Minibinder mutants against LiuC

The target is LiuC, a putative enoyl-CoA hydratase/isomerase from the uncultured marine group II/III euryarchaeote AD1000_41_D11.

Target sequence: MGGGMGLICACDFVVAKDSTHFGFPEVRIGMIPAVILPYVARKLTLSKIRELFITGERFDNSRAESLGILYHESNLDALVSKIKKGGPNAQKEIKSLLNKDIFSKSSSVRDTELAMLISKIREGSECIEGINSFLEKRQPKWGK

Starting binder: SPFSFEWVILNRIPDQDERDEIKRFAAIALAEEGYEGLSEDEVDAFLDAAKKAFSERFGDDDSDYILARLN

Structure prediction before any mutation:
């Protein structure tokens, strides 16, 4: 449960096939889930982390979905289809950006860094292909 | 594979730091399922098997796929 929670919070998507239970029970043995906390914080608000870490309570798929842990669609084929429509390098940049704590930076520093990033991405071949495919009303050709 | 899985975990275009952290969490999760003392190569084989299967199925070499049991 604890190691599994770290795994699912560290990854982008979790697709369930069957009902299960989730939880952070470390408090019930006088421990804390410190190793997984940075990854849990990617998916849960601090308010929900306080509730779940302090109570150690178990929760089901419905609550896991509403918290943002469990993807809302159980059809993996449908999820992968949506993912493949996007530019893979843009997806990598989204993850890199979200894994940095950009929201704690001053707005001036944040805005400058984001502007530099967008300028770099806009000049890349992936963005050029994305724009061209959109204007030509065709599917984009990623990774060529 | 000695592992039983009921969930698919997908990680899109992981960098090496992400792969290292996932490998650590995978080793911990496997130990919780009763598979303790796995070498790094054995954990890698577990992760590679799921990736191979789903990458072939979907034609997607850009993602990592993990089969896991979450209890």

None of these binders has been made or tested, so all structures and binding effects are predictions.

The N11Q+P14V mutant is predicted to bind about as well as the starting binder, which remains the template for further mutations. N11 lies against target C11 and hydrogen bonds to target K95, whereas Q11 rests on target D12. V14 gains contact with target K92 and K95, but the backbone hydrogen bond from E6 to target K17 goes, so gains and losses may cancel.

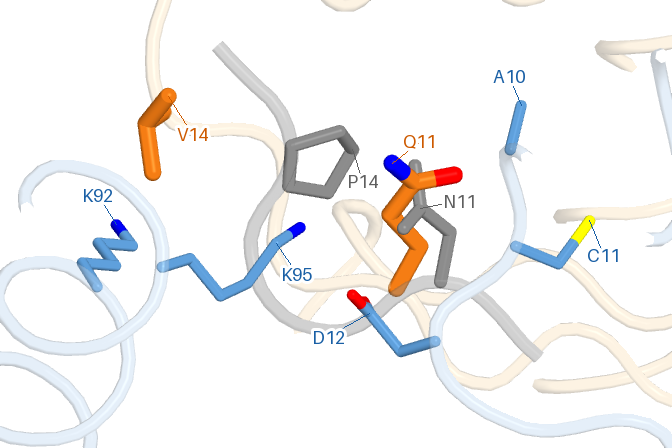
N11Q+P14V near target C11, D12, K92 and K95, with old side chains gray, new ones orange and target residues blue. Throughout, dashed lines are the polar contacts of just the one model drawn; a bond that most other predictions lack is treated as absent in the text.

F25H+I66D is predicted to bind far worse and is dropped. In the template, F25 on the first helix covers target G6, L7, A10, I36 and Y39, and I66 on the second strand also meets target L7. The mutant cannot be placed reliably, plausibly because polar groups suit this greasy patch poorly.

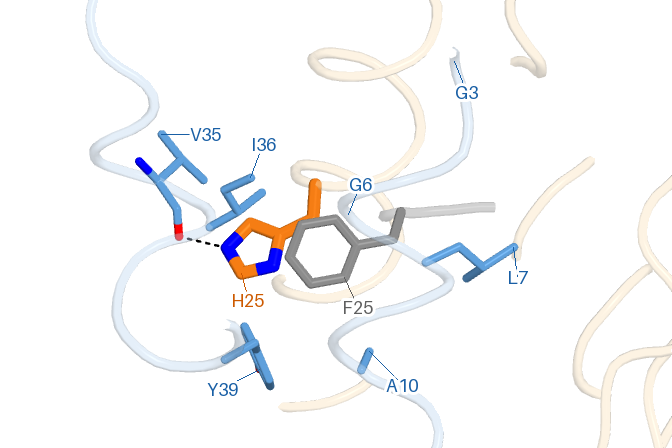
F25H among target G6, L7, A10, I36 and Y39.

With I13L+A68K, predicted binding is essentially unchanged, and the template stays. Leucine in the loop at 13 meets target P88 and K92 just as isoleucine does. A68 only grazes target L7 and K68 has no lasting contact, so little is at stake there.

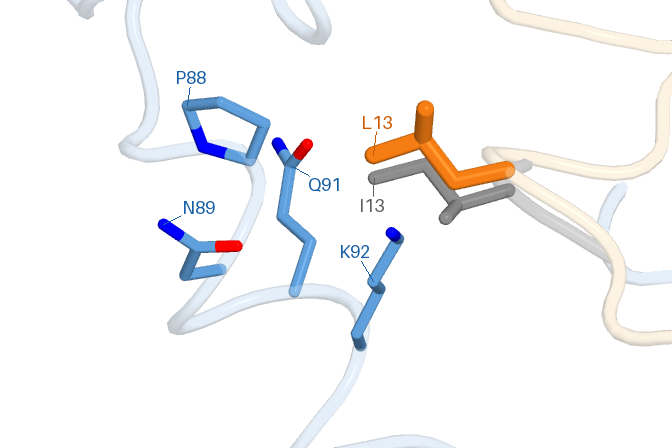
I13L beside target P88 and K92.

L10E+R24N is predicted to bind far worse and is set aside. L10, on the first strand, pairs its backbone with target D12 and F13 and rests against target F13 and I83, while R24 hardly reaches target V35. No reliable complex emerges, and a charge beside those nonpolar residues is the likelier cause.

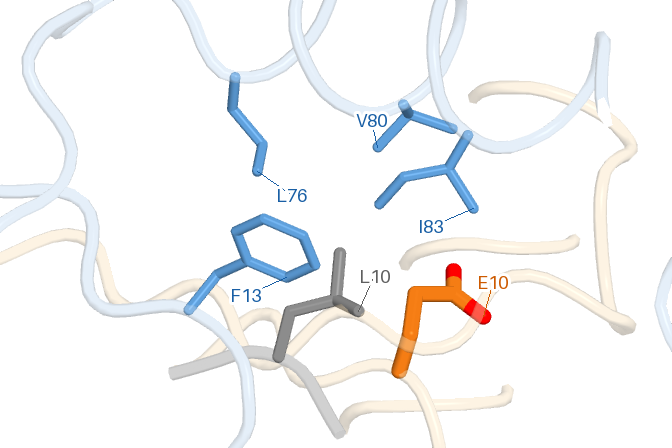
L10E, overlaid on the template's pose, near target F13 and I83.

L10S+N11M makes no real difference to predicted binding and is not kept. The binder repositions: S10 now sits by target C11 and hydrogen bonds to the backbone of target D12, while M11 takes over the contact with target I83. A large hydrophobe at 10 thus seems dispensable when a neighbor can stand in.

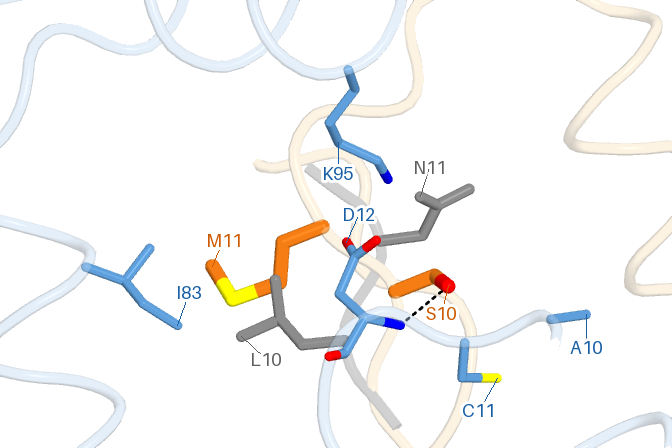
L10S+N11M near target C11, D12 and I83, with the old binder overlaid on the new pose.

A26Y+L70Y is predicted to bind better and becomes the template. Y26 lies against target L7, which alanine scarcely reaches. L70 contacts target G4, I8 and T20, but Y70 only brushes target I8. The first strand also slips, losing its backbone bonds to target V15 and K17 and pairing I9 with target D12 and F13. Fuller burial of target L7 may help, though the two mutations are not tested separately.

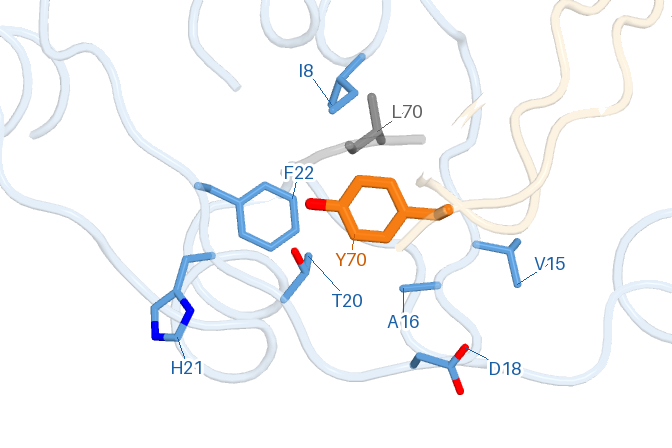
L70Y near target I8, T20 and F22, with the old binder overlaid on the new pose.

Predicted binding is worse for F25L+Y70I, so the template stands. L25 keeps target G6, L7 and Y39 but gives up the ring's reach to target A10, V35 and I36. I70 meets target L7, apparently without making up the difference, though either mutation could be responsible.

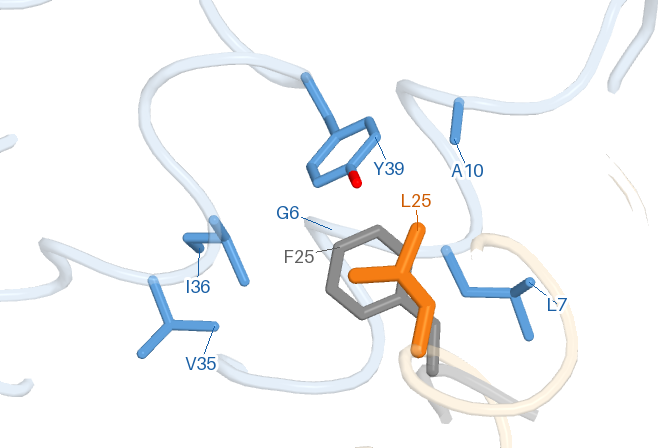
F25L by target L7, V35, I36 and Y39.

I9G+N11L+F25L is predicted to bind better and is carried forward. G9 only skims the target, leaving L10 to pair with target D12 and F13, and E6 regains its bond to target K17. L11 trades the hydrogen bonds of N11 for nonpolar contact with target C11, and W7 gains target L7 and I8. L25 loses the same contacts as in the previous mutant, so the benefit probably comes from the reseated strand.

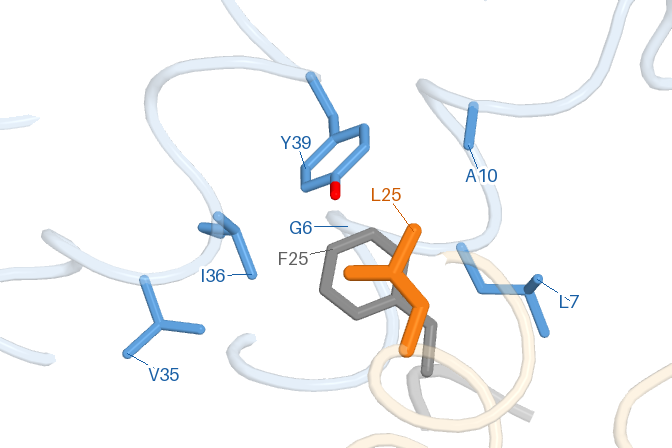
F25L facing target G6, L7 and Y39.

E18D+L25Q is predicted to bind far worse and is rejected. Residue 18 stays at the fringe near target N99, and Q25 touches target G6, L7 and Y39 just as leucine does. Apart from L10 losing side-chain contact with target F13, the contacts explain little. Burying a polar amide against target L7 may be the cost.

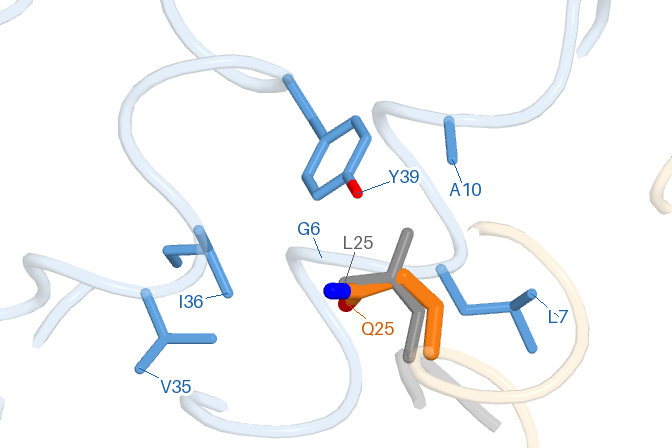
L25Q against target G6, L7 and Y39.

For G9H+L25I+E32S, the prediction is far worse binding, and the template is retained. H9 presses on target C11, I25 swaps target G6 for A10, and the short S32 loses the glutamate's hydrogen bond to the backbone of target G3. The binder moves and L10 and R12 lose their bonds to target D12, which suggests crowding at 9 as one cause.

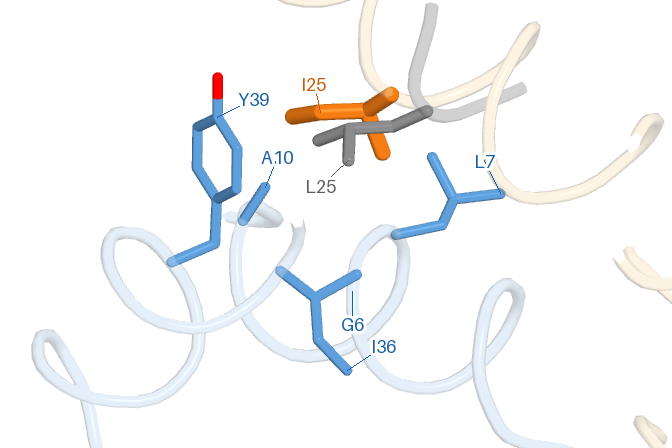
L25I near target L7, A10 and Y39.

V8Y+L25F is predicted to bind worse and is not adopted. Y8 keeps its backbone bond to target V15 and adds contact with target K17 and L76, while F25 recovers target V35 and I36. New salt bridges form too, but W7 loses target A16. The added contacts do not account for the result, and the larger rings may simply fit less well.

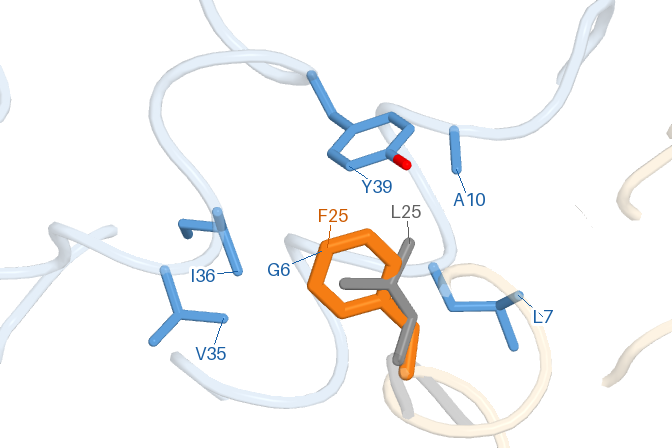
L25F alongside target L7, V35, I36 and Y39.

D62P+A68G is predicted to bind better and takes over as the template. D62, in a loop, just skirts target G143 and K144, and A68 is at the margin of target L7 and C11. Neither replacement makes lasting contact, so any effect is probably indirect, perhaps a stiffer loop or more room beside the second strand.

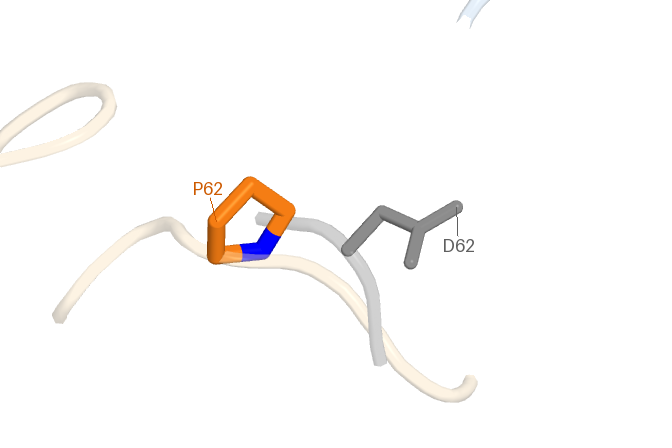
D62P, with the old binder overlaid on the new pose and no target residue near enough to draw.

G9N+Y70L is predicted to bind far worse and is discarded. In the current template, Y70 nestles among target M1, M5, H21 and F22 and hydrogen bonds to the backbones of target M1 and G23. L70, lacking both ring and hydroxyl, keeps none of this. N9 adds only glancing contacts, and the strand slides so that E6 pairs with target V15 instead of K17.

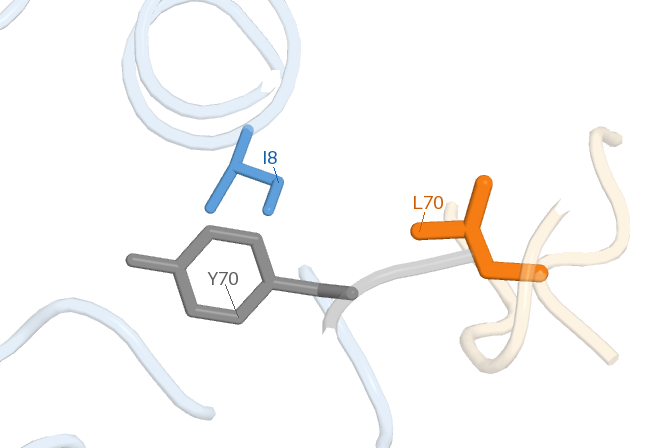
Y70L near target I8, with the old binder overlaid on the new pose.

Far worse binding is predicted for E6D+W7A+I28L, which is also left behind. W7 spans target L7, I8, V14 and A16, and A7 retains only the last. D6 loses the backbone bond to target K17, while L28 meets target G3 as before. The gap left by the indole is the likeliest cost.

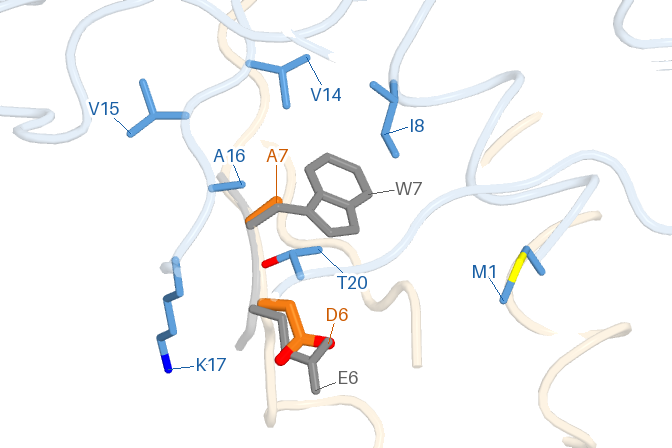
W7A+E6D near target I8, V14, A16 and K17.

R12Q+E18Q+I22M is predicted to bind far worse, leaving the template in place. R12 bonds through its backbone to target D12 and K95 and also engages target I83 and Q91, whereas Q12 merely leans on target K95. Q18 loses the salt bridge to that lysine, and M22 leaves target L7 and A10. The binder shifts, and no single mutation can be blamed.

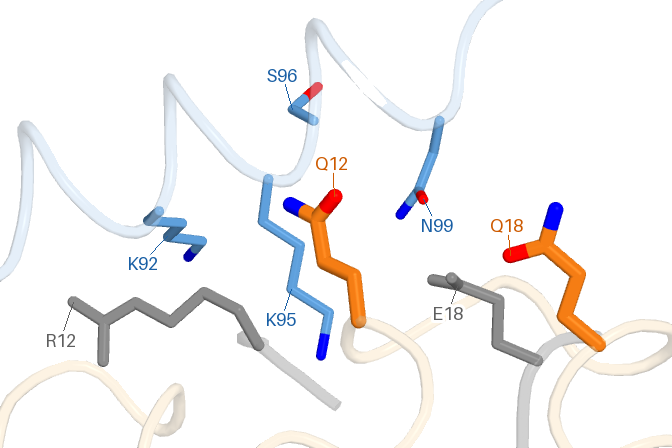
R12Q+E18Q near target K92, K95 and N99, with the old binder overlaid on the new pose.

L10R+Y65F is predicted to bind far worse and is not retained. R10 loses the pairing with target D12 and F13 and lands by target C11, close to the like charge of target K95. F65 moves from target L76 to I83, and W7 loses target I8 and A16 as the binder shifts. As with glutamate, charge at 10 seems poorly tolerated.

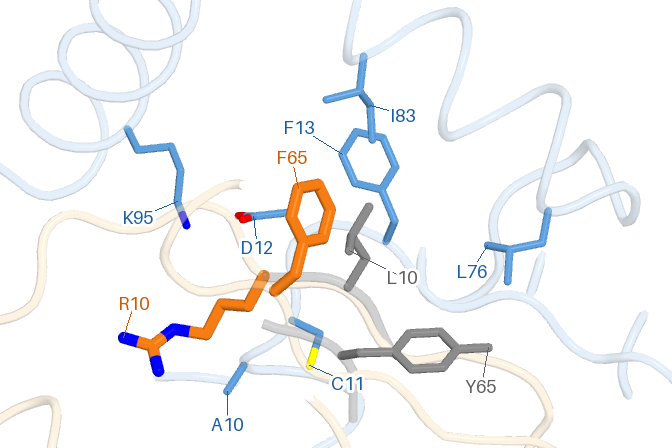
L10R+Y65F near target C11, F13, L76, I83 and K95.

The best design carries I9G+N11L+F25L+A26Y+D62P+A68G+L70Y and is predicted to bind far better than the starting binder.

Final binder: SPFSFEWVGLLRIPDQDERDEIKRLYAIALAEEGYEGLSEDEVDAFLDAAKKAFSERFGDDPSDYILGRYN

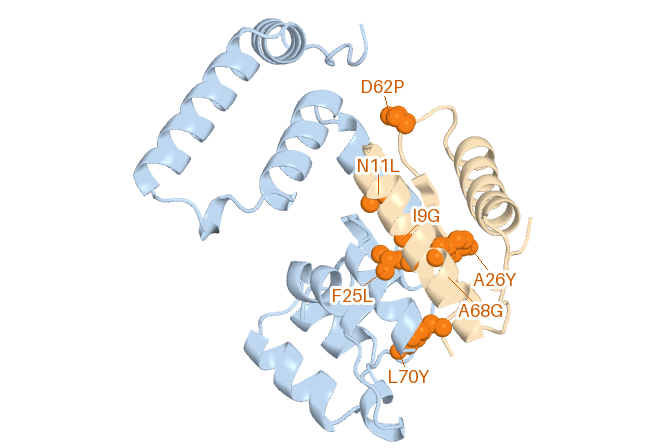
The final complex, with the target pale blue, the binder pale orange and the mutated side chains as orange spheres.

The predictions favor a binder strand whose positions 6, 8 and 10 pair with the backbone of target D12 to K17, with a large aromatic at 7, glycine at 9 and leucines at 10 and 11. They also favor nonpolar cover for target L7 from binder I22, L25, Y26 and I66. Around this core, the preferred design has tyrosine at 70 by target H21 and F22, glutamate at 32 bonding to the backbone of target G2 to G4, and R12 and E18 engaging target K95. Binder F58 against target L76 and V80, and the salt bridge from R57 to target D77, are present but untested.

The predictions disfavor charge at 10, polar side chains at 25, histidine or asparagine at 9, and trimming binder W7, E32 or Y70. Every mutant combines several mutations, so each of these preferences is an inference.